Engineer: What is the target, and where is its site?

Analyst: It is a YdcH family protein from Polyangiaceae, possibly just one domain. The modelled site spans helical surfaces and the loop at its N-terminus. None of these binders has been made or tested, so structures and binding effects alike are predictions.

Engineer: The target sequence is: MMKRVTETDSDAERLNHAEMRHRELDERLAELGRHAYLTPSEQLEMAELKKQKLKAKDEIHALRQRTS

The starting nanobody, numbered sequentially along its chain, is: QVQLVESGGGSVQAGGSLRLSCAASGSFVSIEAMGWFRQAPGKEREGVAALDLDNLERYYADSVKGRFTVSLDNAKNTVYLQMNSLKPEDTALYYCAAIRLVNRGGYEEKNFNYWGQGTQVTVSA

Predicted structure:
């Protein structure tokens, strides 16, 4: 069984990562949104990416409050 | 659709080091976690390390904690497993695995949907 290890990353490093991930998710969603037709696999991907983008946005918000 | 390719396996004497790589292709941005599993002959496959790609949280089996380090090179869509202070007991076929959407069920083997074909690590006394 794998157990979580205490993080050594700073809040600034975690914020940079979350912002980068949000950007990458947004870019992929925009790319898919330009398709006139989405395959079932692409429809699933789009739904998953929207959930991931929401998680990234929440993380950015939480980290900014901690570093303000 | 994600394809995972492991590399970096090989033979090393006890006390040595190896770095395994897992390159992901396809929809890498959609992967929320990547992990490493290993299977020694005659044993069940066991979890070794995992990395949450959303928040960079790291998870390790007790048997490798302090000796193995998982890390991410986001520019190359690659996760690494740095293995130091290797022991003969670490001999196994090492697999990279991935989860597209992490549920609150954690990083157990059954939650990983994508698997590489494995890379052999052999540690001689």
């Amino acid at each position: 069984m794998m157990k979580r290890v205490t993080e050594t990353d700073s809040d600034a490093e975690r914020l940079n990562h979350a912002e980068m991930r949000h950007r990458e998710l947004d870019e992929r969603l925009a790319e898919l949104g330009r398709h006139a037709y989405l395959t079932p696999s692409e429809q699933l991907e789009m739904a998953e990416l929207k959930k991931q983008k929401l998680k990234a946005k929440d993380e950015i918000h939480a980290l900014r409050q901690r570093t303000s | 659709q994600v394809q995972l390719v492991e590399s970096g396996g090989g033979s090393v004497q006890a006390g040595g080091s190896l770095r395994l790589s897992c390159a992901a292709s396809g929809s890498f941005v959609s992967i929320e976690a990547m992990g490493w599993f290993r299977q020694a002959p005659g044993k069940e496959r066991e979890g070794v390390a995992a990395l949450d790609l959303d928040n960079l949280e790291r998870y390790y089996a007790d048997s490798v904690k302090g000796r193995f380090t998982v890390s991410l090179d986001n520019a190359k869509n690659t996760v690494y497993l740095q293995m130091n202070s290797l022991k003969p007991e670490d001999t196994a076929l090492y697999y990279c695995a991935a989860i597209r959407l992490v549920n609150r069920g954690g990083y157990e083997e059954k939650n990983f949907n994508y698997w590489g074909q494995g890379t052999q690590v052999t540690v001689s006394a």

That is our baseline until a design beats it. Is the I31L variant, in CDR1, worse at binding the target?

Analyst: No, it is predicted to be equivalent, so the baseline stays. Either residue hydrogen-bonds to target R21 through its backbone, which needs no particular side chain. Binder R58 loses a backbone hydrogen bond to target E7, at no evident cost.

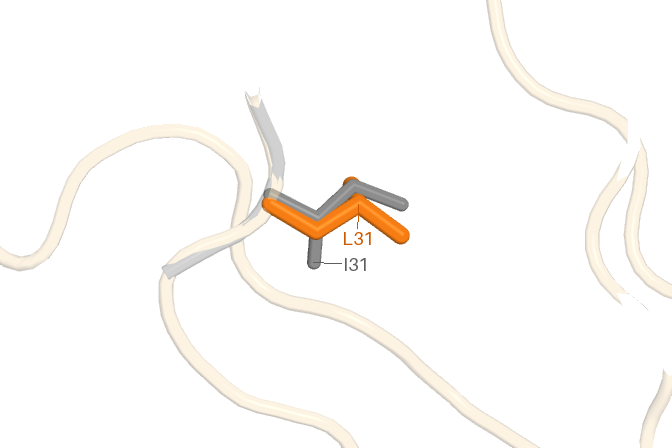
I31L, with the old side chain gray and the new one orange; target residues, blue in these close-ups, are too distant to appear here. Only one of the repeated predictions is pictured each time, with dashes for its possible hydrogen bonds; a bond that most other predictions lack is treated as absent in the text.

Engineer: Does E32V, also in CDR1, give better affinity?

Analyst: Yes, better predicted affinity, and it joins the baseline. The glutamate packed against target Q52 and formed a salt bridge with target K55, whereas valine only grazes Q52. However, binder R100 gains a salt bridge with target E45, and binder L101 gains packing on target L44 and a backbone hydrogen bond to Q52. Better seating of CDR3 may outweigh the lost bridge and the backbone hydrogen bonds lost in CDR2.

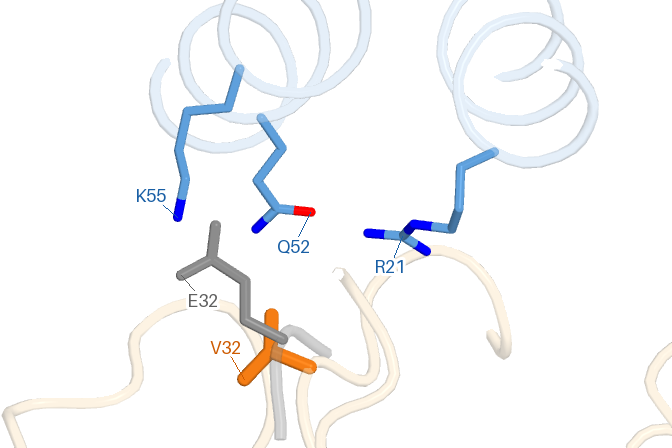
E32V, with target R21, Q52 and K55.

Engineer: With V32 in place, is the I31L version a better binder than the baseline?

Analyst: Yes, now it is the better binder in the predictions, and we keep it. Both residues scarcely reach target R21. An unfavorable approach between binder E57 and target E7, both negative, disappears, but local contacts don't explain the gain. A swap's value can evidently depend on its background.

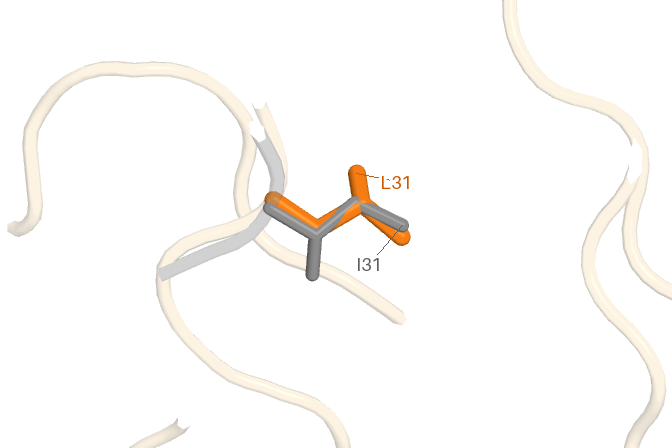
I31L, with no target residue near enough to draw.

Engineer: Is the D54V variant, in CDR2, worse at binding?

Analyst: No, it is predicted to be better, so V54 carries forward. Aspartate's salt bridge with target R21 gives way to faint contact with target H17 and R21, and binder V29 loses its backbone hydrogen bond to R21. Shielding a charge from water is costly, so perhaps that bridge never paid its way.

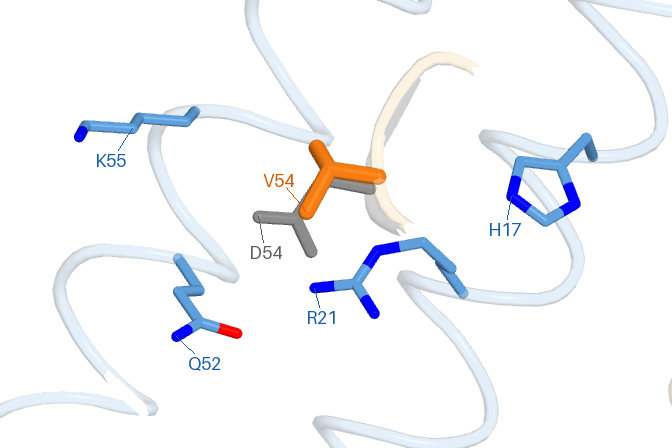
D54V, with target H17, R21, Q52 and K55.

Engineer: Does L101P, in CDR3, improve affinity?

Analyst: No, predicted affinity is far poorer. Leucine packs against target E45 and E48, with a backbone hydrogen bond to target Q52. Proline packs against E48 and Q52 but loses that bond. Binder S30 and R100 also let go of E45, and a new hydrogen bond to it from binder S27 apparently cannot compensate.

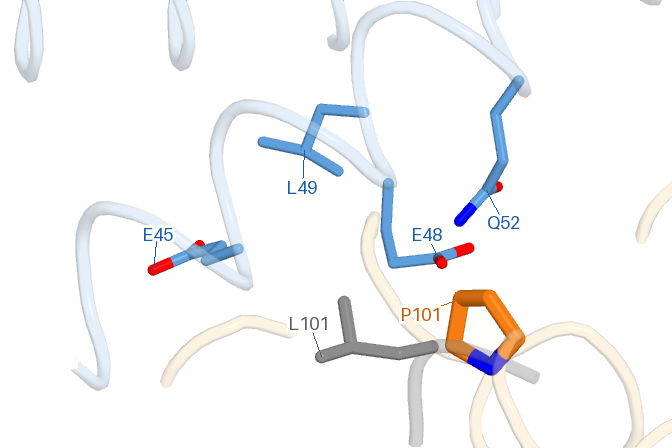
L101P, with target E45, E48, L49 and Q52.

Engineer: Next door, does R100T make a better binder?

Analyst: No, a much poorer one is expected. The long, positive arginine pairs with target E45, while short, neutral threonine merely brushes target E48 and Q52. Binder S30 and L101 lose their E45 contacts too, and binder N74 its hydrogen bond to target E24. The arginine seems to anchor a wider network.

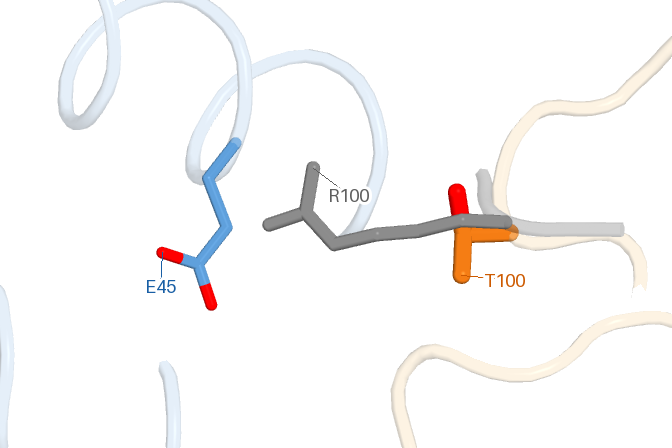
R100T, with target E45.

Engineer: Is the Y59E variant, in CDR2, worse at binding?

Analyst: Yes, it is predicted to be worse. Tyrosine lies against target M2, K3 and R4, whereas glutamate hardly meets M2, K3 and V5. Binder E57 loses its packing and salt bridge with R4, and binder R58 its backbone pairing with V5. The broad ring probably holds the target's N-terminal loop in place.

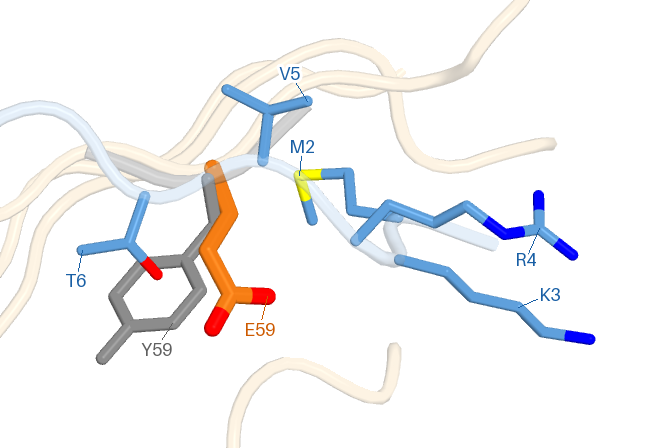
Y59E, with target M2, K3, R4, V5 and T6.

Engineer: Back in CDR3, does L101T give better affinity?

Analyst: No, far poorer computed affinity. Threonine keeps just a trace of contact with target E48, and binder V102 stops packing there. As with proline, binder S30 and R100 release target E45, despite new CDR1 hydrogen bonds to E45 and target R21. Both swaps suggest that leucine's longer nonpolar side chain seats this loop.

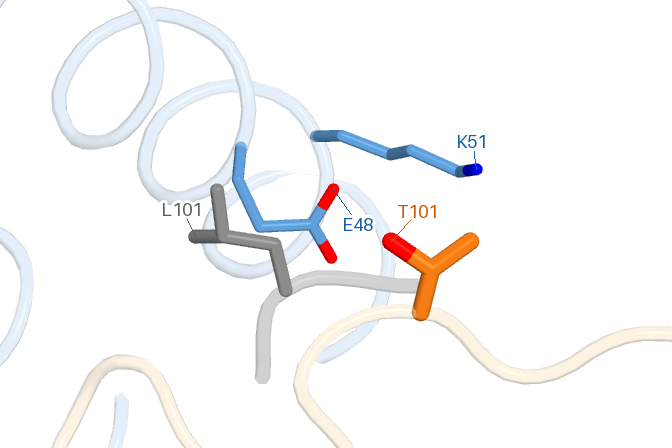
L101T, with the old binder overlaid on the new pose and target E48 and K51 drawn.

Engineer: Is the L53F version, in CDR2, a better binder?

Analyst: No, it is predicted to be much poorer. The backbone hydrogen bond to target H17 survives, but binder N74 loses its bond to target E24. The larger ring may disturb the fit, though the contacts don't explain so large a drop.

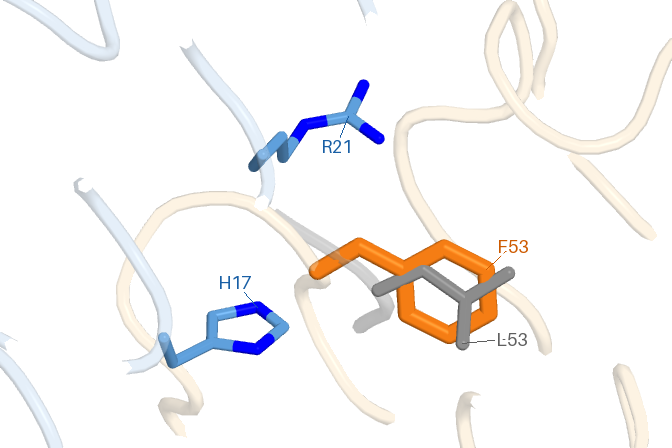
L53F, with target H17 and R21.

Engineer: Is L53Q worse than the baseline at binding?

Analyst: Yes, worse in the predictions. Polar glutamine also keeps the backbone bond to target H17, and binder R58 gains packing on target E7. Yet binder N74 again loses its bond to target E24, so avoiding bulk does not seem to be enough.

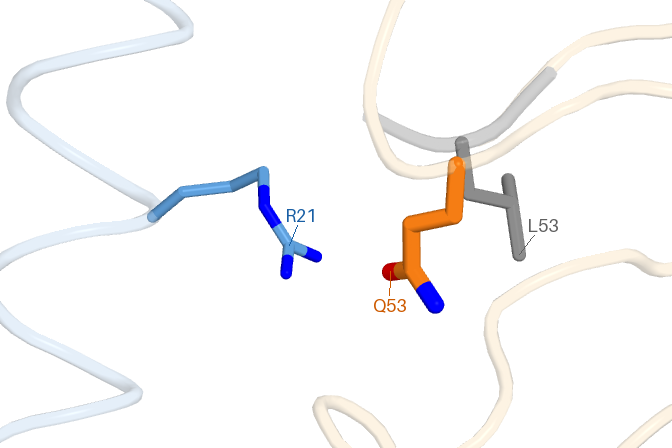
L53Q, with target R21.

Engineer: Does the smaller, nonpolar L53V improve affinity?

Analyst: No, poorer affinity is expected. The backbone bond to target H17 persists, while binder N74 trades its hydrogen bond with target E24 for one with H17. I infer that leucine's particular shape helps position this region.

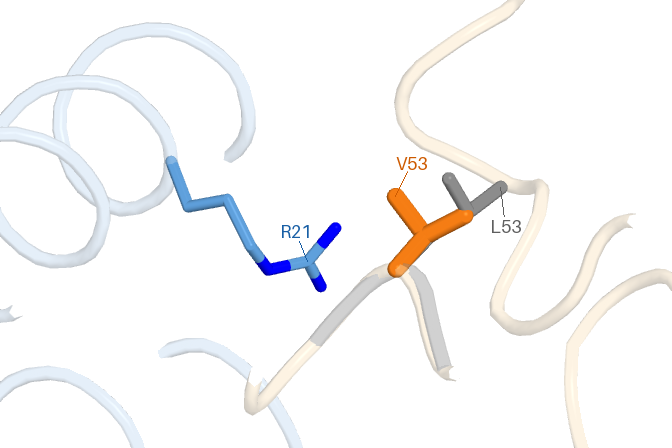
L53V, with target R21.

Engineer: Is the V102T version, in CDR3, a better binder?

Analyst: No, they are predicted to be on par, and valine stays. Valine packs against target E48, while the similarly shaped threonine hydrogen-bonds to it. That looks like an even exchange.

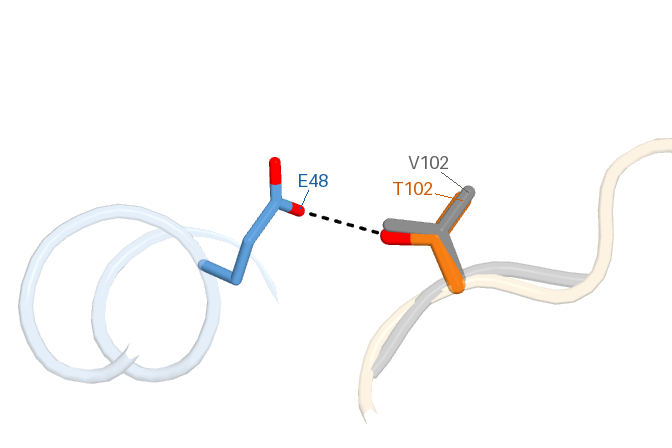
V102T, with target E48.

Engineer: Is the R58W variant, in CDR2, worse at binding?

Analyst: Yes, it is modelled as worse. Backbone pairing with target V5 remains, but arginine's salt bridge with target D9 is replaced by tryptophan packing on target E7. Binder S27 and N55 gain hydrogen bonds to target E45 and R14, respectively. Still, a positive charge appears to suit this acidic stretch better.

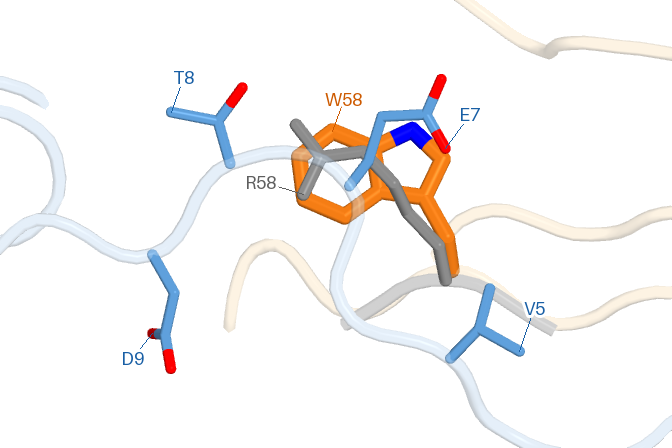
R58W, with target V5, E7, T8 and D9.

Engineer: Does V29P, in CDR1, give better affinity?

Analyst: No, poorer predicted affinity. Both residues rest against target E24, L25 and R28, and binder S27 even gains a hydrogen bond to R28. The contacts don't explain the loss, although proline's rigid backbone might strain the loop.

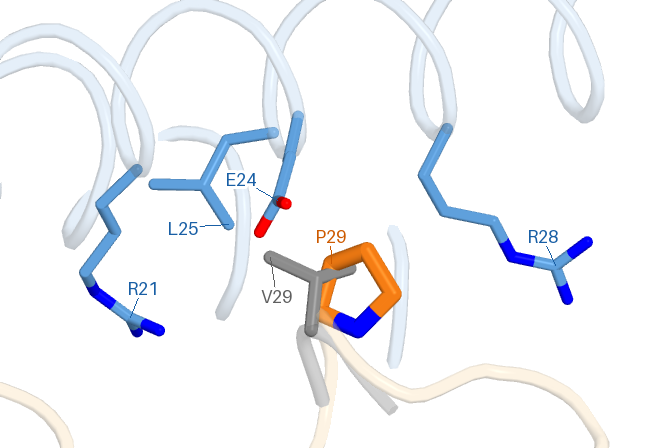
V29P, with target R21, E24, L25 and R28.

Engineer: Does Y107G, in CDR3, make a better binder?

Analyst: No, a far poorer one is predicted. Neither residue does more than graze target M2, but binder L101 loses its packing on target E45 and its backbone bond to target Q52. Tyrosine may brace CDR3 in a way flexible glycine cannot.

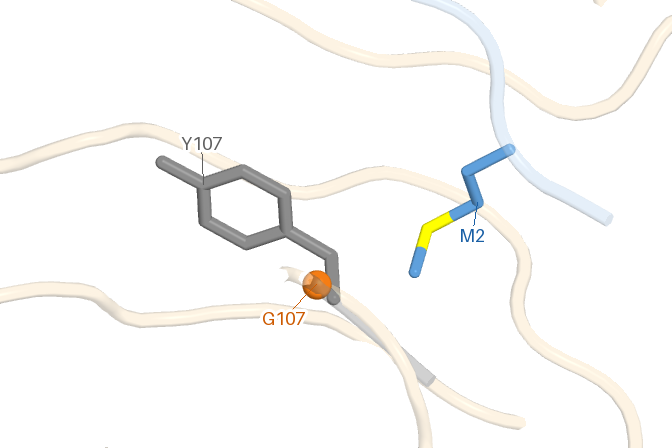
Y107G, with target M2.

Engineer: Is the L53D variant worse at binding?

Analyst: Yes, it is predicted to be far worse. Leucine's backbone bonds to target H17, but with aspartate no reliable pose emerges, so I can't describe new contacts. That is consistent with this position needing leucine's shape and nonpolar character.

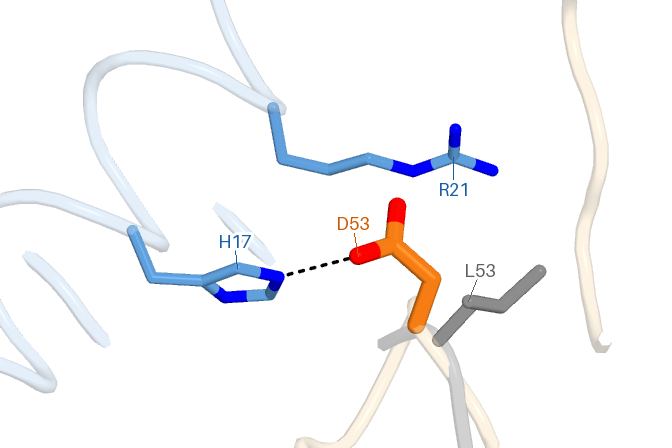
L53D, with target H17 and R21.

Engineer: Which design is best overall?

Analyst: The one combining I31L, E32V and D54V. It is predicted to bind far better than the start, with a confidently modelled interface.

Its sequence is: QVQLVESGGGSVQAGGSLRLSCAASGSFVSLVAMGWFRQAPGKEREGVAALDLVNLERYYADSVKGRFTVSLDNAKNTVYLQMNSLKPEDTALYYCAAIRLVNRGGYEEKNFNYWGQGTQVTVSA

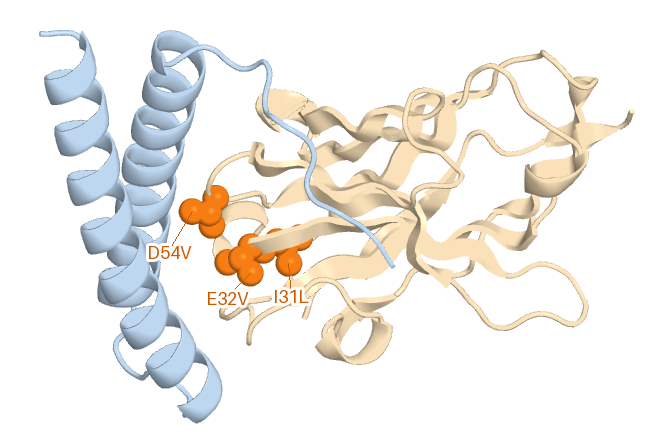
The final complex, with the target pale blue, the binder pale orange and the side chains changed from the start as orange spheres.

Engineer: So what does this target want from a binder?

Analyst: On the helices, the predictions favor positive R100 facing target E45, nonpolar L101 against target E45 and E48, and V29 against target E24, L25 and R28. Binder S30 and N74 add hydrogen bonds to E45 and E24, and position 102 accepts valine or threonine.

Along the target's N-terminal loop, they favor aromatic Y59 and positive R58, which reaches target D9. Binder R58 and Y60 pair backbones with that loop, binder E57 and D62 form salt bridges with target R4 and K3, and binder F37 and A50 pack against target M2.

They also favor valine over acidic residues at binder positions 32 and 54, and leucine at 31 once V32 is present. They argue against proline at 29, shorter side chains at 100 and 101, and replacing L53 or Y107, whose side chains seem to support other residues' contacts.